The target is a SpoVG family protein from unclassified Candidatus Peregrinibacteria.

Target sequence: MTDFQISDVRIIPVHPNGGLVAFASCIINRKLYLSSIAIHKKLDGSGLRLTYPTKKGSGKDFTIFHPLEPSLSKTMEEAVFAEYQRLYD

Starting nanobody, numbered sequentially along the chain: QVQLVESGGGLVQAGGSLRLSCAASGFTVSGQSAYWYRQAPGKEREWVAAIKGRSGRTRYADSVKGRFTISRDNAKNTVYLQMNSLKPEDTAVYYCNVLVTEGKGTVNGYWGQGTQVTVSA

Predicted structure:
Amino acid sequence: MTDFQISDVRIIPVHPNGGLVAFASCIINRKLYLSSIAIHKKLDGSGLRLTYPTKKGSGKDFTIFHPLEPSLSKTMEEAVFAEYQRLYD
Amino acid sequence: QVQLVESGGGLVQAGGSLRLSCAASGFTVSGQSAYWYRQAPGKEREWVAAIKGRSGRTRYADSVKGRFTISRDNAKNTVYLQMNSLKPEDTAVYYCNVLVTEGKGTVNGYWGQGTQVTVSA
């Protein structure tokens, strides 16, 4: 039984700034294009993490989108990190 | 045809042990990240254990550390969850999830049907 497919990952590297190293885009289930996903190196050097785009609200930031299910979050991480490492490691 | 089939669930008394199996067909588990999740009635599905890609590094939720062990047998194309010192709080349907990398920038997630684990006091 298939849960999620992540495909068409594209990586746009940036000049490092505070751990931010790149942005990513991808397609979920061949139907939903997402972009502006930030790739960070963890401060302790233990790997990479993703953050999702935000906008400013009254007194705090809100995500424009983020995965709700842990399995989707993990699938997105696997795809994005594998592609980043393939290109830049 | 890709398939994951869990087995090994059942009724066990508190303090007992069970070994869950997740047999894969249609792809190989070697080198793939695999996860166990569980879902108790009325609760959201929660992550339990992971075995990562080629490294084989394992991670566990705090609630199961020291009691559960995830492993992979590449010859049998099977992922396992050894569950020891079971508690009534471990009662749930347990699901296997495997992330299969199929090329540049493409990953597919697959689930099994789940296997019920019931731990009686």

The structures and the effect of every change are computed predictions, not measurements.

## Serine 33 to leucine

The predicted call on serine 33 to leucine: much worse than the starting design. In the binder's CDR1, Ser33 makes a hydrogen bond to Glu78 on a target helix. Leucine cannot make that bond, and the mutant has no reliable placement on the target. A larger, greasy side chain may sit badly beside the acid. The starting sequence remains the working design.

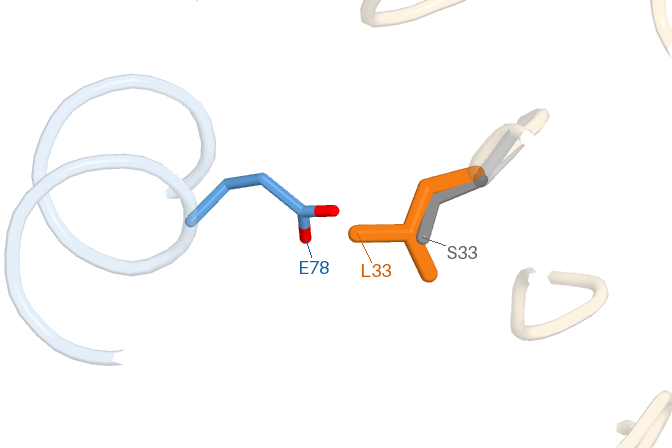
Serine 33 (gray) to leucine (orange) beside target Glu78 (blue), with the mutant laid onto the earlier pose. Here and below, any dashes link polar atoms that lie close in one sampled model; the description keeps to bonds found in a majority of the models.

## Asparagine 108 to isoleucine

Asparagine 108 to isoleucine is predicted to enhance affinity. In CDR3, Asn108 rests against the target's Gln5 and hydrogen-bonds to it. Isoleucine keeps the contact without the bond, and a bond from the binder's Gly105 backbone to target Glu83 also disappears.

Lost bonds don't explain a gain, but shape might. This stretch of CDR3 pairs backbone to backbone with a target strand, and isoleucine's branched side chain favors that extended form. Ile108 joins the working design.

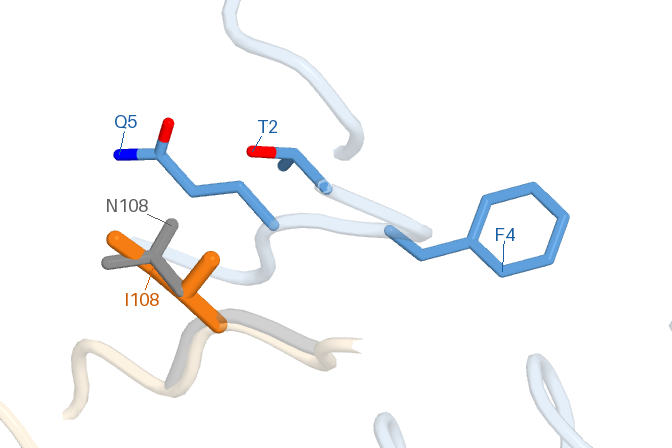
Asparagine 108 to isoleucine, with target Thr2, Phe4 and Gln5.

## Glycine 109 to serine

According to the prediction, the glycine 109 to serine mutant binds far worse than the working design. The backbone of this CDR3 glycine hydrogen-bonds to the backbone of target Asp3 and Phe4. Serine preserves those bonds and adds contact with Phe4, so no missing interaction accounts for the drop. Perhaps even a small side chain crowds the spot. Gly109 stays.

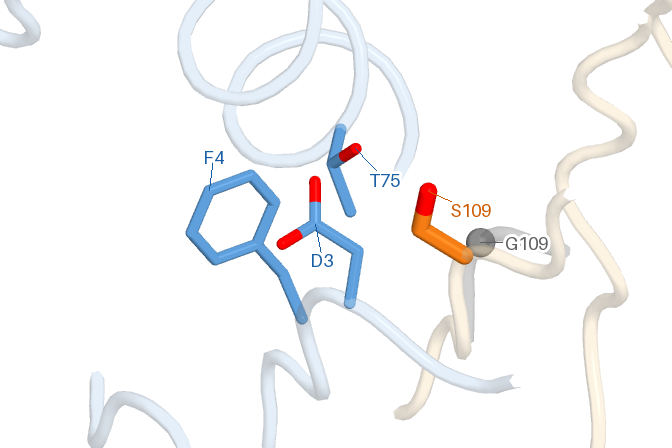
Glycine 109 to serine, with target Asp3, Phe4 and Thr75.

## Arginine 57 to serine

Arginine 57 to serine is predicted to be binding-neutral. Arg57, in CDR2, only grazes the target's Ser46, and the shorter serine makes no lasting contact. The long, charged side chain seems to contribute little out here. With nothing gained, the working design keeps Arg57.

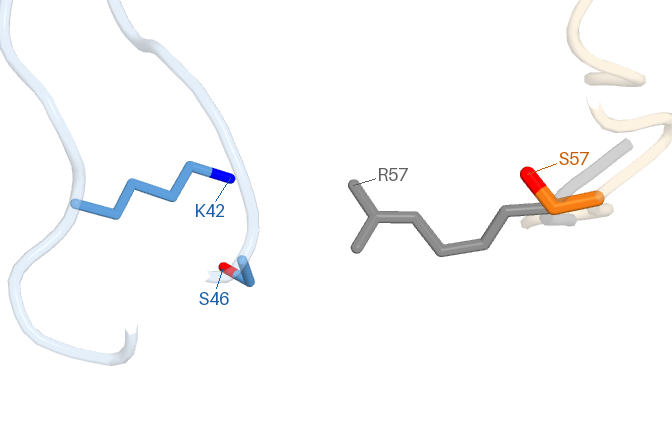
Arginine 57 to serine, with target Lys42 and Ser46.

## Glycine 109 to valine

Modelling glycine 109 to valine suggests much poorer binding. Where the binder's glycine pairs with the backbone of target Asp3 and Phe4, the valine mutant yields no trustworthy arrangement of the complex. Valine normally suits a strand, so taken with the serine result, this points to a lack of room. The change is dropped.

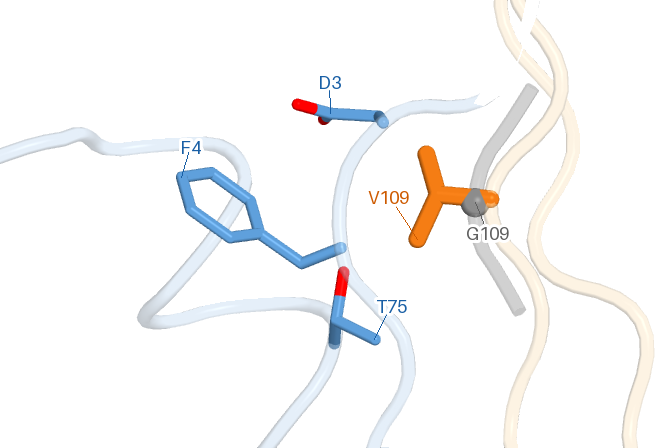
Glycine 109 to valine, laid onto the earlier pose, with target Asp3, Phe4 and Thr75.

## Threonine 106 to histidine

Honestly, the threonine 106 to histidine mutant looks like a big step backward in the prediction. Thr106 in CDR3 lies against Ser7 of the target strand. With histidine there, the binder's position becomes uncertain, leaving no dependable contacts to compare. The bulky ring may disturb the close pairing of the two chains. The working design is unchanged.

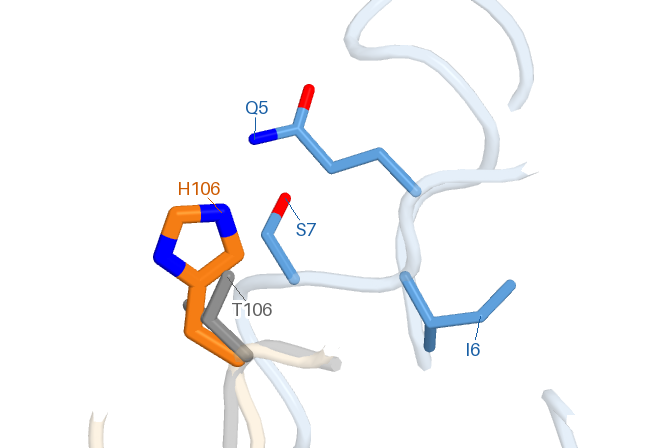
Threonine 106 to histidine, with target Gln5, Ile6 and Ser7.

## Valine 107 to tyrosine

For valine 107 to tyrosine, the predicted call is much better. This CDR3 valine pairs its backbone with target Ile6, while its side chain meets Thr75, Glu78 and Ala79 on the helix. Tyrosine keeps the backbone bond and reaches farther, contacting the target's Val9, Ala79, Ala82 and Glu83. It also hydrogen-bonds to both the side chain and backbone of Glu83. The likely advantage is a ring that covers small nonpolar residues, tipped by a hydroxyl that can find a polar partner.

The whole binder shifts as well. Its Ser33 loses the bond to target Glu78, and its framework Tyr37 gains one. Tyr37 also trades contact with target Ser71 for Lys74, while the binder's Tyr35 moves from Lys74 to Glu78. These rearrangements may share in the gain. Tyr107 is carried forward.

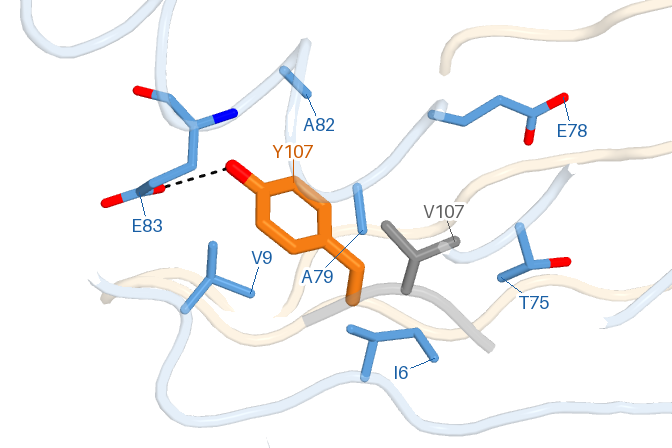
Valine 107 to tyrosine, with target Ile6, Val9, Thr75, Glu78, Ala79, Ala82 and Glu83.

## Glycine 105 to histidine

In the modelled complex, glycine 105 to histidine is an affinity-neutral change. Gly105 in CDR3 makes backbone bonds to Asp8 and Val9, in the loop just past the target strand. Histidine keeps them, leans against target Asp8 and Glu83, and hydrogen-bonds to Glu83 and Arg86. The new polar contacts may only repay the cost of displacing water. The working design retains Gly105.

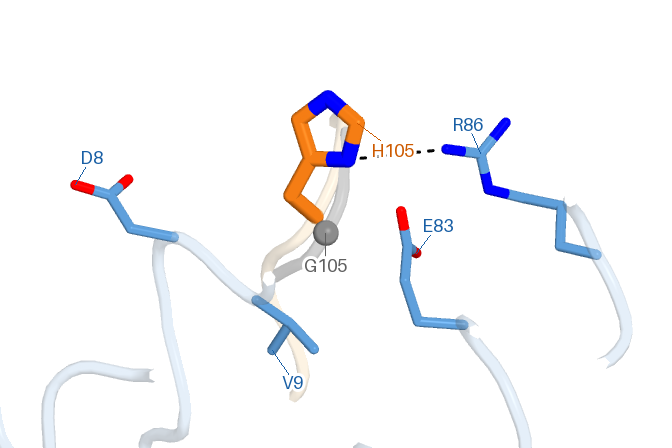
Glycine 105 to histidine, with target Asp8, Val9, Glu83 and Arg86.

## Asparagine 97 to glutamine

The prediction has the asparagine 97 to glutamine mutant binding far worse than the working design. At the base of CDR3, either side chain only brushes target Thr75 and Glu78, and the mutant even gains a hydrogen bond from the binder's Tyr35 to Glu78. The contacts don't explain the loss, though the extra length could unsettle the loop's foundation. Asn97 stays.

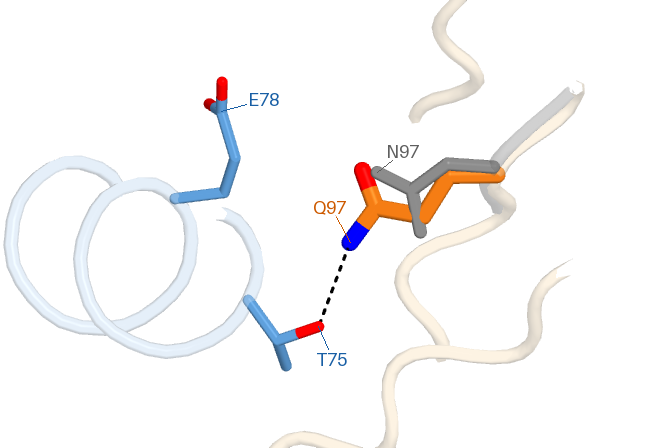
Asparagine 97 to glutamine, with target Thr75 and Glu78.

## Glycine 109 to arginine

Glycine 109 to arginine is a large predicted loss for binding. In the working design, the binder's Gly109 holds a backbone bond to target Phe4. With arginine, no convincing complex emerges. Small polar, branched nonpolar and long charged replacements have now all fared badly, which suggests that having any side chain here is the problem. Glycine is kept.

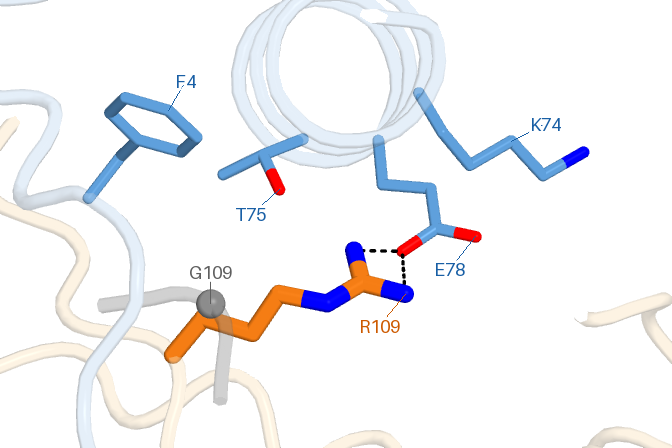
Glycine 109 to arginine, with target Phe4, Lys74, Thr75 and Glu78.

## Tyrosine 110 to glutamate

Modelling tyrosine 110 to glutamate points to much weaker binding. Tyr110, at the end of CDR3, lies against the target's Met1 and Asp3. The glutamate mutant cannot be placed on the target with any assurance. It removes a broad aromatic surface and brings a negative charge toward Asp3, and either could be responsible. The change is not kept.

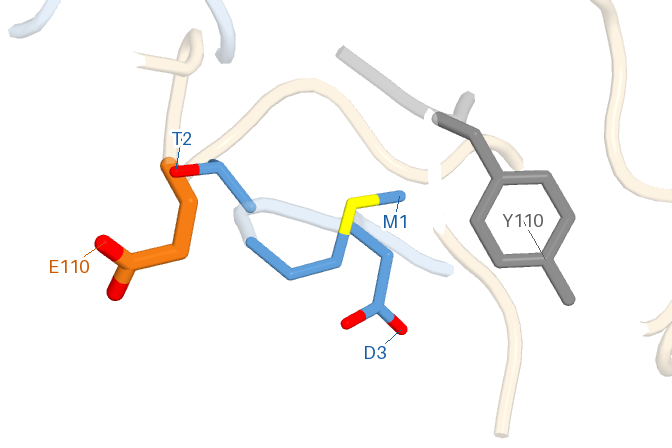
Tyrosine 110 to glutamate, laid onto the earlier pose, with target Met1, Thr2 and Asp3.

## Threonine 106 to asparagine

The threonine 106 to asparagine mutant looks like an improvement in the prediction. Like threonine, asparagine sits against target Ser7, but it adds a hydrogen bond to the backbone of target Asp8. A compact amide seems able to extend the bonding along the strand where histidine's ring was poorly tolerated. Asn106 enters the working design.

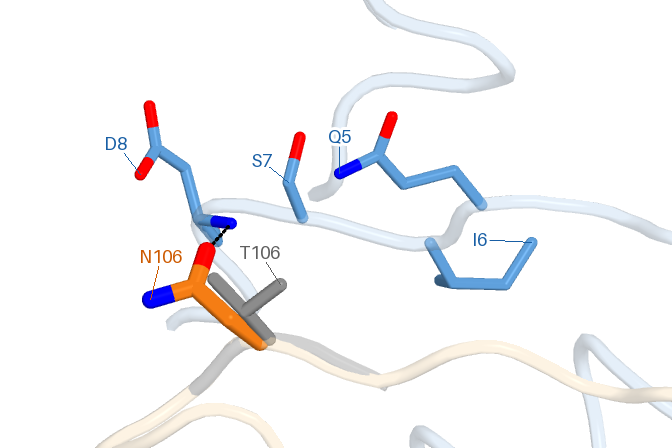
Threonine 106 to asparagine, with target Gln5, Ile6, Ser7 and Asp8.

## Lysine 104 to glutamate

The predicted call on lysine 104 to glutamate: no real difference. Lys104 in CDR3 lies against the target's Arg86, so reversing its charge might seem attractive. Yet glutamate simply makes the same contact, with no salt bridge appearing. Charge probably counts for little at this spot, and Lys104 remains.

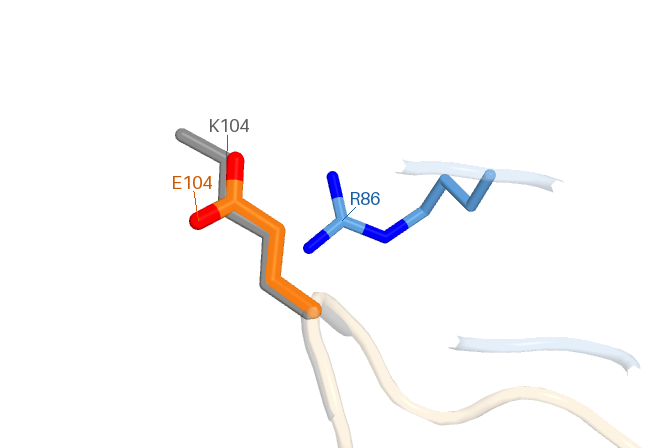
Lysine 104 to glutamate, with target Arg86.

## Leucine 99 to asparagine

Leucine 99 to asparagine is predicted to reduce affinity sharply. This CDR3 leucine presses against Glu78 on the target helix, whereas asparagine only skims Glu78 and Ala79. Glutamate has a nonpolar stem beneath its charged tip, and leucine probably covers it in a way that a polar amide cannot. The working design keeps Leu99.

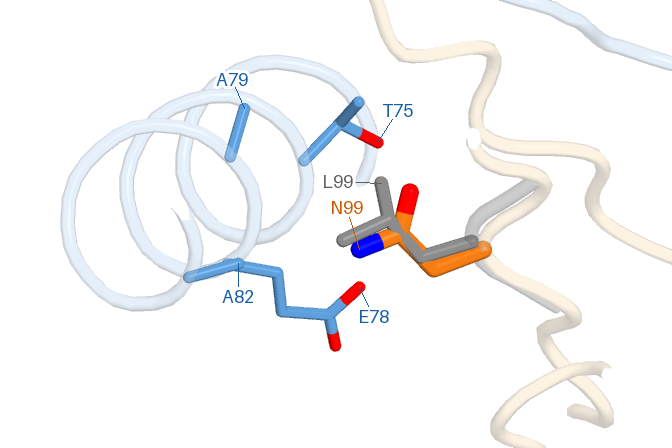
Leucine 99 to asparagine, with target Thr75, Glu78, Ala79 and Ala82.

## Tyrosine 107 to tryptophan

According to the prediction, the tyrosine 107 to tryptophan mutant binds worse than the working design. Tryptophan retains the backbone bond to target Ile6 and the contacts with Ala79 and Ala82. It loses touch with Val9 and Glu83, including the hydrogen bonds to Glu83. A bigger ring apparently cannot replace tyrosine's shape and hydroxyl, so Tyr107 stays.

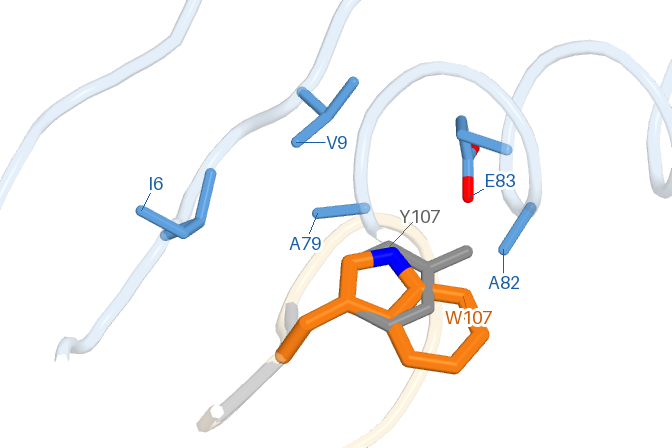
Tyrosine 107 to tryptophan, with target Ile6, Val9, Ala79, Ala82 and Glu83.

## Tyrosine 110 to phenylalanine

Tyrosine 110 to phenylalanine comes out as binding-neutral in the prediction. Phenylalanine meets the target's Met1 and Asp3 just as tyrosine does. Set beside the glutamate mutant, this suggests that an uncharged ring is enough here and the hydroxyl is dispensable. The working design continues with Tyr110.

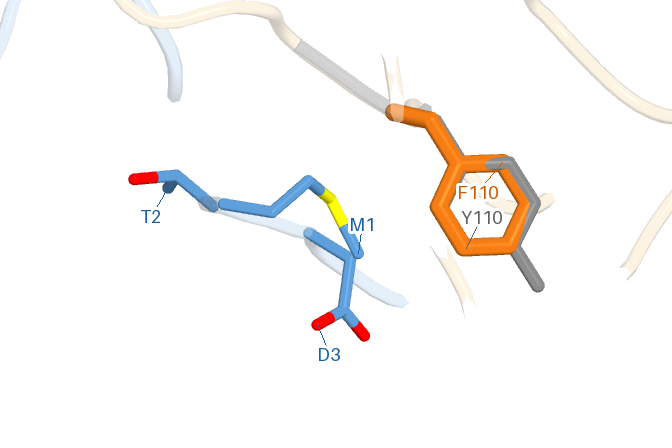
Tyrosine 110 to phenylalanine, with target Met1, Thr2 and Asp3.

## Tyrosine 107 to valine

Modelling tyrosine 107 back to valine suggests far poorer binding. Valine keeps the backbone bond to target Ile6 but retreats to Thr75, Glu78 and Ala79, giving up Val9, Ala82 and Glu83.

The binder shifts again, too. Its Ser33 regains the bond to target Glu78, and its Tyr35 and Leu99 return to target Lys74. Its Tyr37 loses both the Lys74 contact and the Glu78 bond. The reversal supports the idea that position 107 sets how the whole binder sits, even with Asn106 present. Tyr107 is retained.

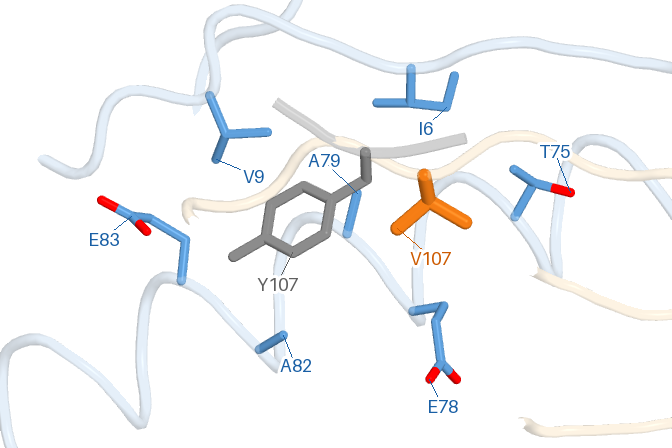
Tyrosine 107 to valine, with target Ile6, Val9, Thr75, Glu78, Ala79, Ala82 and Glu83.

## Glycine 105 to asparagine

Honestly, the glycine 105 to asparagine mutant looks like a wash in the prediction. The backbone bonds to target Asp8 and Val9 persist. Asparagine adds contacts with Asp8, Val9 and Glu83 and a bond to Val9's backbone, but the bond that glycine's backbone makes to Glu83 in the working design is lost. As with histidine, there seems to be room for a side chain but little reward. Gly105 stays.

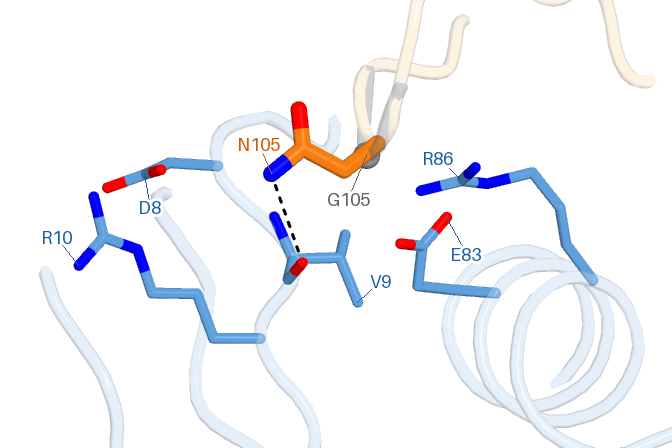
Glycine 105 to asparagine, with target Asp8, Val9, Arg10, Glu83 and Arg86.

## What this target wants

The best design carries threonine 106 to asparagine, valine 107 to tyrosine and asparagine 108 to isoleucine. It is predicted to bind far better than the starting nanobody, and its interface is modelled with confidence.

Final sequence: QVQLVESGGGLVQAGGSLRLSCAASGFTVSGQSAYWYRQAPGKEREWVAAIKGRSGRTRYADSVKGRFTISRDNAKNTVYLQMNSLKPEDTAVYYCNVLVTEGKGNYIGYWGQGTQVTVSA

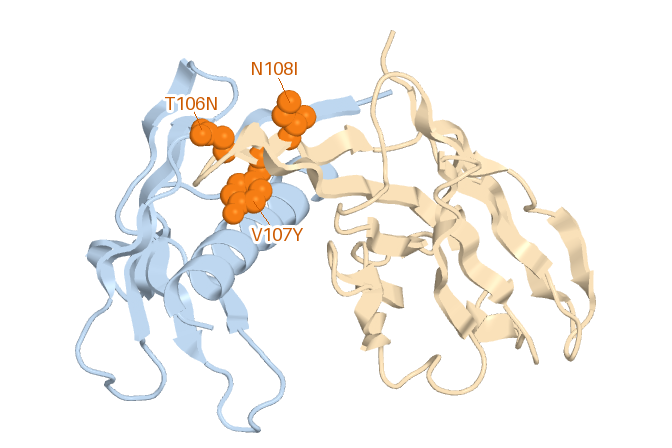
The final complex, with the target in pale blue, the binder in pale orange and the side chains that differ from the start as orange spheres.

The predictions favor a CDR3 that runs along the target's N-terminal strand while also gripping the neighboring helix. Binder residues 105, 107, 109 and 111 make backbone bonds along the target's stretch from Thr2 to Val9. Tyrosine is the preferred side chain at 107, where it spans target Val9, Ala79 and Ala82 and bonds to Glu83. Around it, the predictions favor a compact amide at 106, isoleucine over asparagine at 108, glycine at 109 and an aromatic ring at 110.

On the helix side, they favor keeping the binder's nonpolar Leu99 against target Glu78, along with Asn97 at the loop's base. The binder's Tyr35, Tyr37, Arg45 and Trp111 also meet this helix, though none was varied. Binder positions 57, 104 and 105 tolerate the replacements tried without a predicted gain.

The changes to avoid, on these predictions, are a side chain at 109, histidine at 106, valine or tryptophan at 107, an acid at 110, a polar amide at 99, glutamine at 97 and, at least in the starting pose, leucine at 33.